The target is a YceI family protein from Dysgonomonas.

Target sequence: MKNKHFTILYLILLPILSYAQDDSGSKFLFEKFEKGKVIYKKGSTTTASFNYDILTGKMVFMGDNNLIMELANPSLISFININDRVFEHIKNDEFYEKVKLNSETLPLYIRWHSSFIAKGKTGAYGMRSVNNSSTEMKNINQDFNGHTPDLVLGKDVVKQPKNSYLLKIKGKFHKFNSFDSLAKIFKKHELEIKGQLKESNLDFKNIEDVKKAVEYCSQFVE

Starting minibinder: DSDIDEKYYKVQFGVLNPDASPEEIAENIMKAVLKQYRKFKAKGNYPKILKLLKKQLRKLRKIAKKKGFKIKDKKVLKEVEKILS

This is the structural model for those sequences.
Amino acid sequence: MKNKHFTILYLILLPILSYAQDDSGSKFLFEKFEKGKVIYKKGSTTTASFNYDILTGKMVFMGDNNLIMELANPSLISFININDRVFEHIKNDEFYEKVKLNSETLPLYIRWHSSFIAKGKTGAYGMRSVNNSSTEMKNINQDFNGHTPDLVLGKDVVKQPKNSYLLKIKGKFHKFNSFDSLAKIFKKHELEIKGQLKESNLDFKNIEDVKKAVEYCSQFVE
Amino acid sequence: DSDIDEKYYKVQFGVLNPDASPEEIAENIMKAVLKQYRKFKAKGNYPKILKLLKKQLRKLRKIAKKKGFKIKDKKVLKEVEKILS
């Protein structure tokens, strides 16, 4: 008989988790803070609850007093492991996710980023209806080094992915944010790559398509 | 005019390094706050954010003095004193 009360609590929690999936306007990459393991360059490890701010590319953790905190010296970190995902600090206090490709000769790194577009929904409140589109969108999209407040964004905004990427070639990082800029990394083969990527009809907003393009480009690494 | 309300900007830094001494923790947080201060000072027109960052530096300096923490980087100490003077 008491098992019904536990079953009811379990079902209530399940709908709450499903409802959190509709928070499409969140500035965080993960739906909730996730346990992560920090591996320091000198070999020590620690754990914390992490998330990733998609406005700034910064790794944040849950500190004391329920405060979201930024890492004070991320350059000491080799990587952060969150589930099966690996995040590395590269520069400017930004973390990139290292993506596994079939080709090990061309490591791909993602800086997760989105901009937020107002849906244009209006309430009966005249002033709030107008301000929702202009002032709040400006504040939400501004880069304040990951210190933007955790606003409830899901009802009134749409995320637009605007990821940027790094390739590591012979120990050096090369940035791209379009198929054209990807092709430019391979100067000698730029026109061939541009032609192939246009013919393939890939969508740069789709991470799996970016992976396909990079895997194609790996044959040109000298 | 370009400034934002304090409720939209939370400036908090922490150290997760298990081998860090309390002195190293304080110095690393102070360095992070200084880096943030330089960024917003260079952008200009952020007096509320700069005031908040100064308040954090004052708190860190007070803690370091009270606990007897010795900040090893002399440039950090000079910059903090210049900002807070």

All structures and effects described here come from computer prediction rather than measurement.

## Round 1: Ile4Val and Gly14Ser

Ile4Val with Gly14Ser is predicted to leave the binder's hold on the target far looser, so the parent sequence stands. In the parent, loop residue Ile4 rests on target Phe144, and strand residue Gly14 forms backbone hydrogen bonds with target Glu70 and Ala72. The variant cannot be placed reliably. A serine side chain may crowd the paired backbones, although either replacement could be responsible.

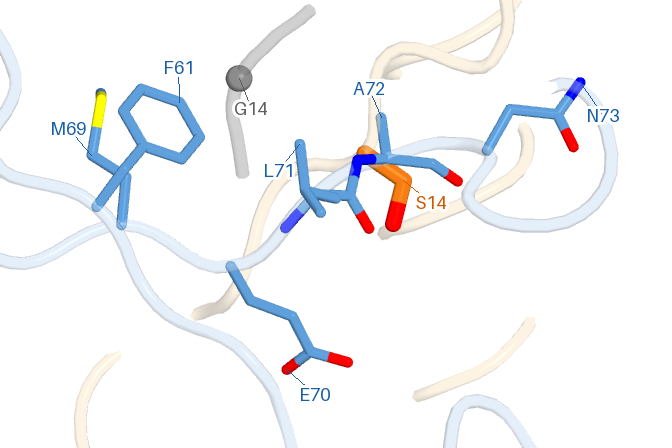
Gly14Ser overlaid on the earlier pose near target Glu70, Leu71 and Ala72, with the old side chain gray, the new one orange and target residues blue. The close-ups each come from a single predicted structure, whose polar contacts are dashed; the text goes by what most predictions agree on, which may be fewer bonds.

## Round 2: Tyr8Asn and Lys10Gln

The modelled interaction benefits from Tyr8Asn with Lys10Gln, and this variant becomes the parent sequence. In the binder's opening loop, Tyr8 lay against target Pro149 and Leu151, whereas Asn8 only grazes target Asp143. Gln10 gives up the backbone hydrogen bond that Lys10 made to target His147. The binder shifts, and its Ile4 and Tyr9 leave target Phe144. These losses do not explain the gain.

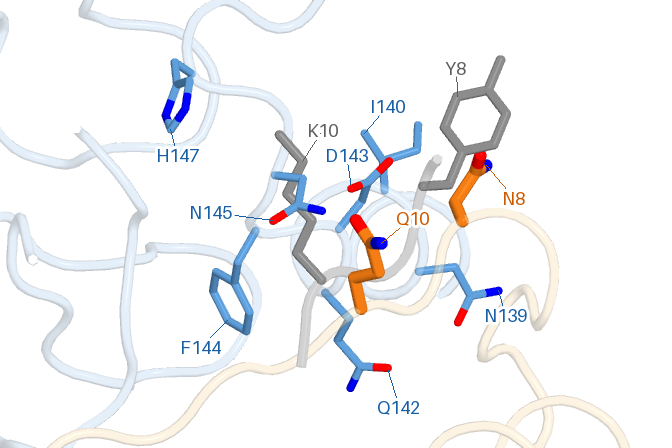
Tyr8Asn and Lys10Gln with target Asp143, Phe144, Asn145 and His147.

## Round 3: Ile4Ser and Val15Ile

Ile4Ser with Val15Ile renders the binder far less potent at binding in the prediction, and both are dropped. These loop positions make only glancing contacts in the parent, Ile4 with target Gln142 and Val15 with target Phe61 and Ala72. The variant has no dependable pose, and such light contacts offer little explanation.

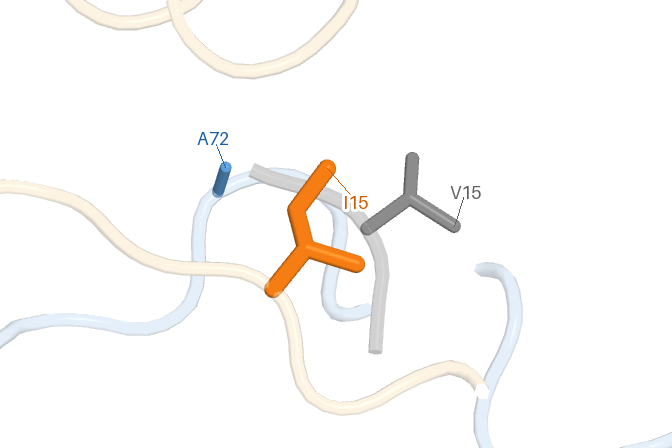
Val15Ile beside target Ala72.

## Round 4: Asp3Asn and Leu16Phe

Asp3Asn with Leu16Phe greatly loosens the predicted hold, and neither is kept. Binder Asp3 has no lasting contact, but loop residue Leu16 nestles among target Ala48, Phe50, Phe61 and Leu71. The variant's position is uncertain, plausibly because a rigid ring is too bulky for this hydrophobic pocket.

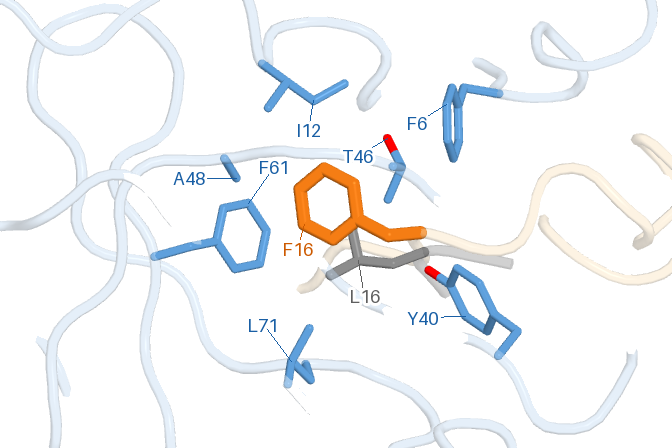
Leu16Phe among target Ala48, Phe61 and Leu71.

## Round 5: Gln10Trp and Asp19Lys

The computed interaction suffers badly with Gln10Trp and Asp19Lys, leaving the parent sequence in place. In the binder's loops, Gln10 makes no consistent contact, while Asp19 hydrogen bonds to target Ser44. No trustworthy arrangement emerges. Tryptophan's bulk or the charge reversal, which removes a hydrogen bond acceptor, could be the cause.

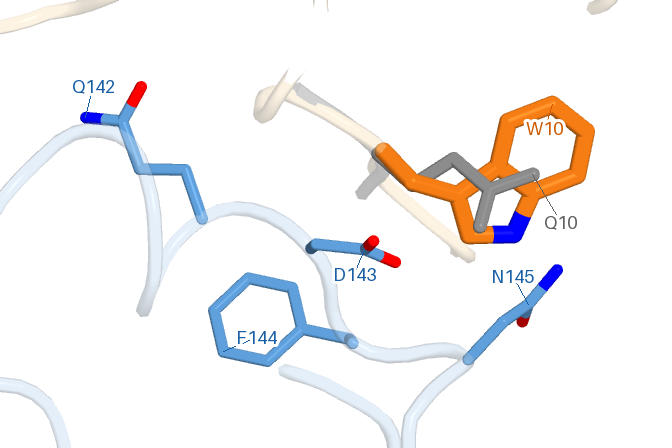
Gln10Trp overlaid on the earlier pose near target Gln142, Asp143, Phe144 and Asn145.

## Round 6: Val15Leu and Asn28Asp

Val15Leu with Asn28Asp is expected to make the binder less potent at binding, and the pair is set aside. Leu15 presses on target Ala72, which Val15 only brushed. On the binder's first helix, Asp28 turns a faint contact with target Asn73 into a hydrogen bond. The pose also moves, and the added contacts do not account for the decline.

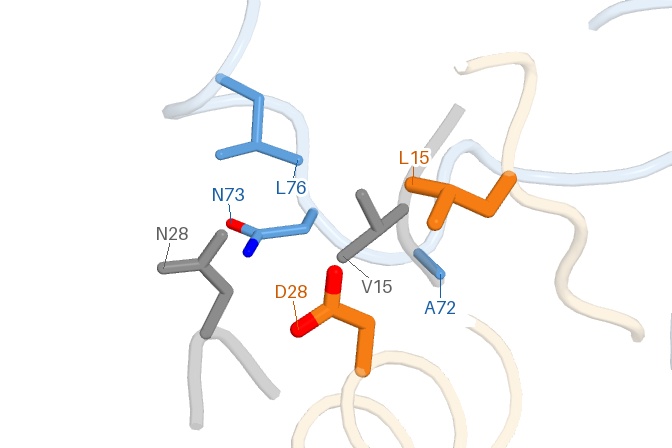
Val15Leu and Asn28Asp with target Ala72, Asn73 and Leu76.

## Round 7: Asn17Met and Pro18Asn

Asn17Met with Pro18Asn leaves the predicted hold about as it was, so the parent sequence stays. In this binder loop, Met17 lies against target Tyr40 and Leu76 but loses Asn17's backbone hydrogen bond to Tyr40, which binder Leu16 now supplies. Asn18 trades proline's packing on target Tyr40 and Thr46 for hydrogen bonds to Thr46 and the Thr45 backbone. Gains and losses may cancel.

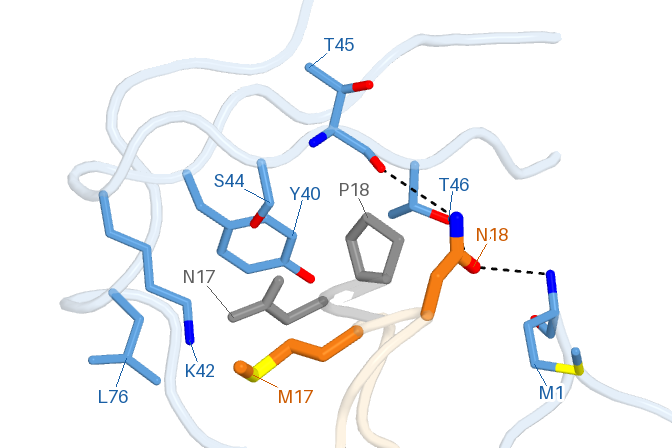
Asn17Met and Pro18Asn with target Tyr40, Thr45, Thr46 and Leu76.

## Round 8: Asp5Thr and Leu16Trp

The predicted interaction suffers heavily with Asp5Thr and Leu16Trp, and both are discarded. Binder Asp5 has no regular partner, whereas Leu16 occupies the target's hydrophobic pocket. As with phenylalanine, the variant has no convincing pose. The pocket probably has little room for an aromatic ring, though neither ring is tested alone.

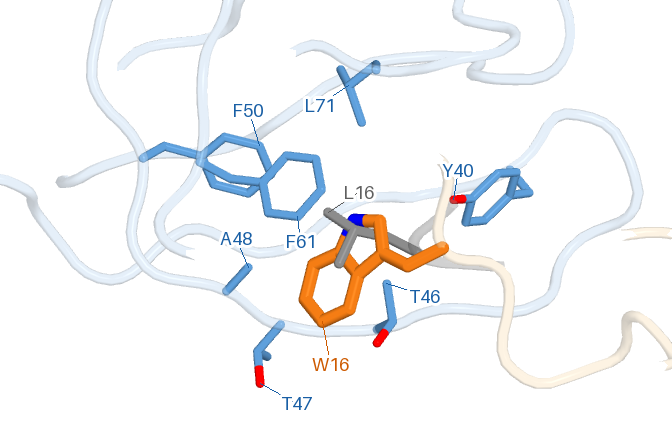
Leu16Trp overlaid on the earlier pose among target Ala48, Phe50, Phe61 and Leu71.

## Round 9: Tyr9Ser

Tyr9Ser renders the binder neither more nor less potent at binding in the model, and it is not adopted. The pose shifts, but neither residue at this loop position stays in touch with the target, suggesting that the ring contributes little in this parent.

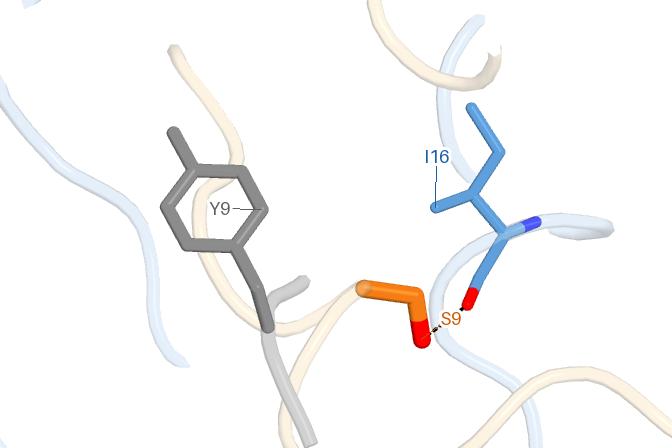
Tyr9Ser near target Ile16, with the old binder overlaid on the new pose.

## Round 10: Lys39Asp

Lys39Asp leaves the computed hold looser, so lysine stays. Neither side chain at this first-helix position has a stable contact, and the binder moves. Longer-range repulsion from target Asp93 is possible, but direct contacts give no answer.

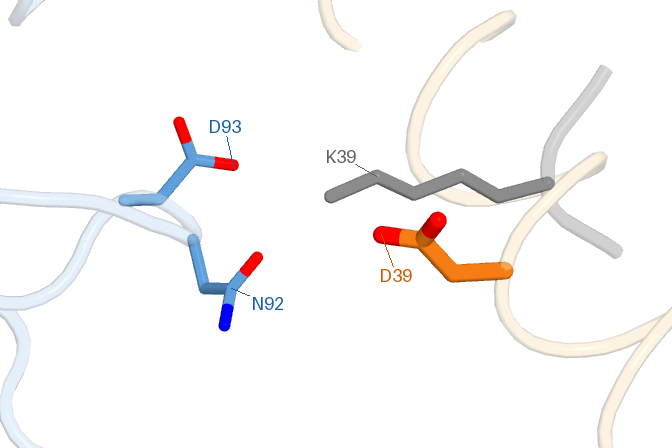
Lys39Asp near target Asn92 and Asp93.

## Round 11: Asp3Tyr and Lys35Arg

The predicted interaction benefits from Asp3Tyr with Lys35Arg, and both enter the parent sequence. Tyr3 skims target Asn141 and Gln142, where Asp3 had no partner. On the first helix, Arg35 keeps lysine's salt bridge to target Asp93 and adds a hydrogen bond to the backbone of target Ala72. Arginine's broad guanidinium group suits such double duty, although the credit cannot be divided. As the pose shifts, binder Gln12 settles on target Met69, and binder Gln36 hydrogen bonds to target Lys58.

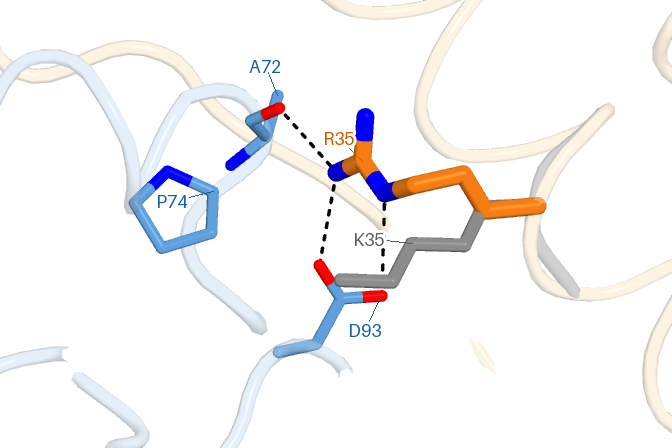
Lys35Arg with target Ala72, Pro74 and Asp93, with the old binder overlaid on the new pose.

## Round 12: Gln12Glu and Phe13Leu

Gln12Glu with Phe13Leu is predicted to render the binder far less potent at binding, and neither is retained. On the binder's strand, Gln12 touches target Met69 and pairs backbones with target Glu70, while Phe13 covers Glu70 and Ala72. The variant finds no reliable placement. A negative charge near Glu70, loss of the flat ring, or both may disturb the pairing.

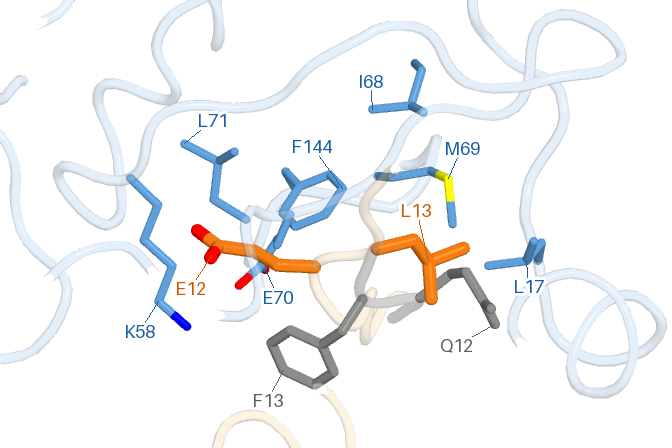
Gln12Glu and Phe13Leu overlaid on the earlier pose near target Lys58, Met69 and Glu70.

## Round 13: Asn8Tyr and Gln12Ala

Asn8Tyr with Gln12Ala loosens the modelled hold, and the parent sequence is unchanged. In a shifted pose, the restored Tyr8 exchanges Asn8's backbone hydrogen bond to target Asn145 for contacts with target Lys27, Phe116, Asp150, Leu153 and Gly154. Ala12 still pairs with target Glu70 but no longer reaches Met69. That lost packing may matter, though tyrosine at position 8 also belonged to the less favored design in round 2.

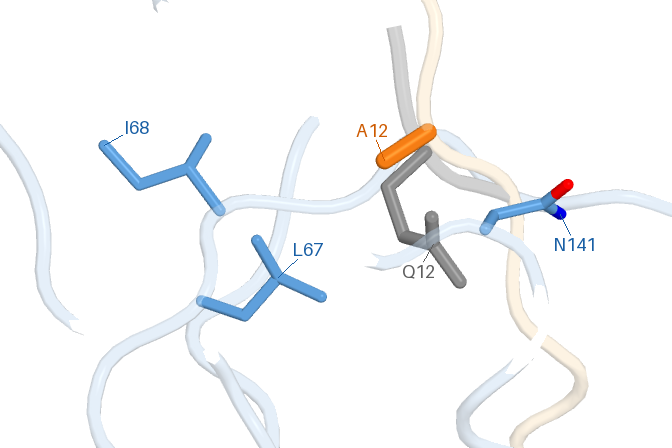
Gln12Ala near target Leu67, Ile68 and Asn141, with the old binder overlaid on the new pose.

## Round 14: Phe13Met and Gln56Tyr

The computed interaction suffers severely with Phe13Met and Gln56Tyr, so both are left behind. Gln56, on the binder's second helix, has no persistent contact, and the variant's pose is unresolved. The likelier cause is that flexible methionine cannot reproduce Phe13's packing over target Glu70 and Ala72.

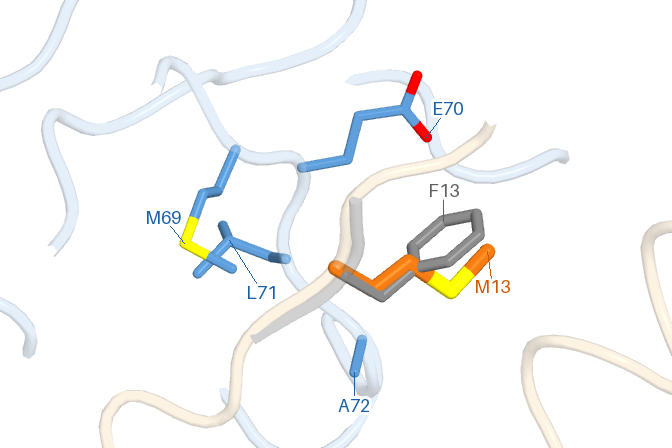
Phe13Met beside target Met69, Glu70, Leu71 and Ala72.

## Round 15: Gln36Arg

Gln36Arg renders the binder more potent at binding in the prediction and joins the parent sequence. On the first helix, Gln36 hydrogen bonded to target Lys58. After a shift in pose, Arg36 forms salt bridges with target Glu70 and Asp93. Their attraction apparently outweighs having a positive charge close to Lys58.

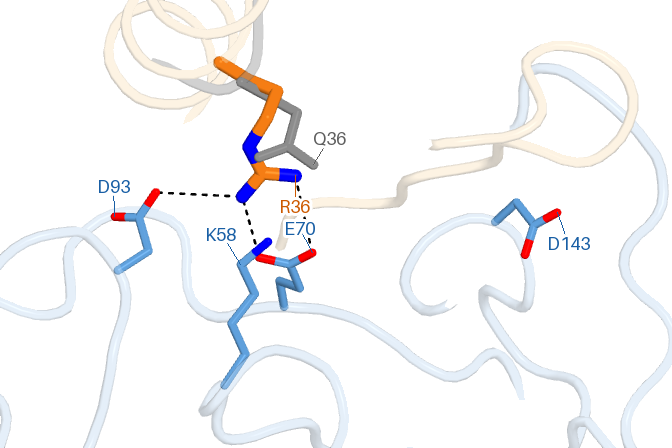
Gln36Arg with target Lys58, Glu70 and Asp93.

## Round 16: Phe13Glu

Phe13Glu leaves the predicted hold far looser, and phenylalanine stays. Packing on target Glu70 and Ala72 gives way to a negative charge beside Glu70, and binder Arg36 loses its salt bridge to target Asp93. Repulsion probably compounds the loss of the ring, a loss shared with the leucine and methionine variants.

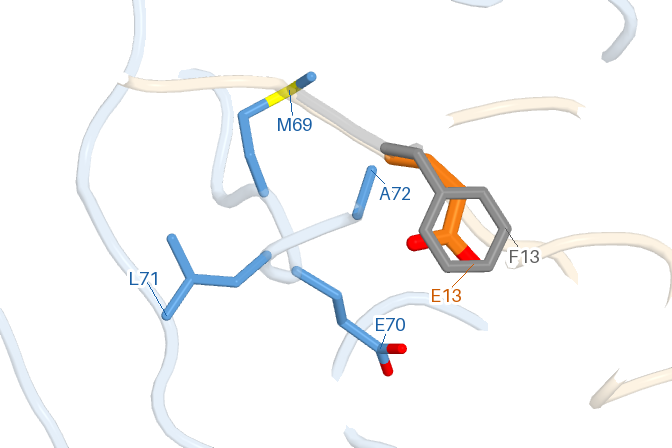
Phe13Glu beside target Glu70, Leu71 and Ala72.

## What the target wants

The best design carries Asp3Tyr, Tyr8Asn, Lys10Gln, Lys35Arg and Gln36Arg. It has a confidently modelled interface and is predicted to bind far better than the starting minibinder.

Final sequence: DSYIDEKNYQVQFGVLNPDASPEEIAENIMKAVLRRYRKFKAKGNYPKILKLLKKQLRKLRKIAKKKGFKIKDKKVLKEVEKILS

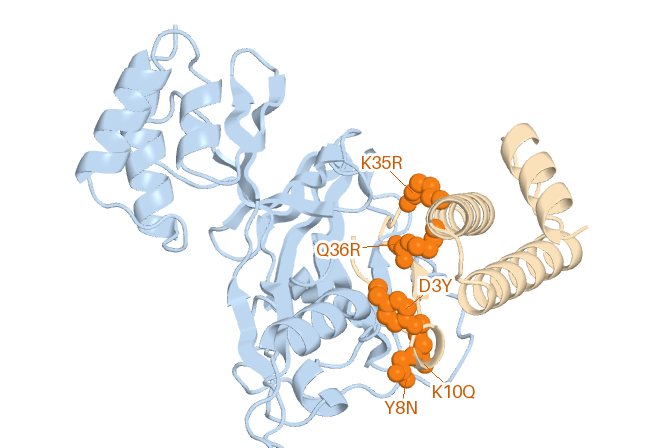
The final complex, with the target pale blue, the binder pale orange and side chains that differ from the start as orange spheres.

The predictions favor a binder strand of Gln12, Phe13 and Gly14 paired with target Glu70 and Ala72, followed by Leu16 in the pocket formed by target Ala48, Phe50, Phe61 and Leu71. On the first helix, they favor arginine at positions 35 and 36, facing target Asp93 and Glu70. Binder positions 9, 17 and 18 appear more tolerant.

They disfavor negative charge at binder positions 13 and 39, each shown by a single replacement. With less certainty, because these replacements came in pairs, they also disfavor non-aromatic substitutes for Phe13, a side chain at Gly14, larger residues at Val15 and rings at Leu16.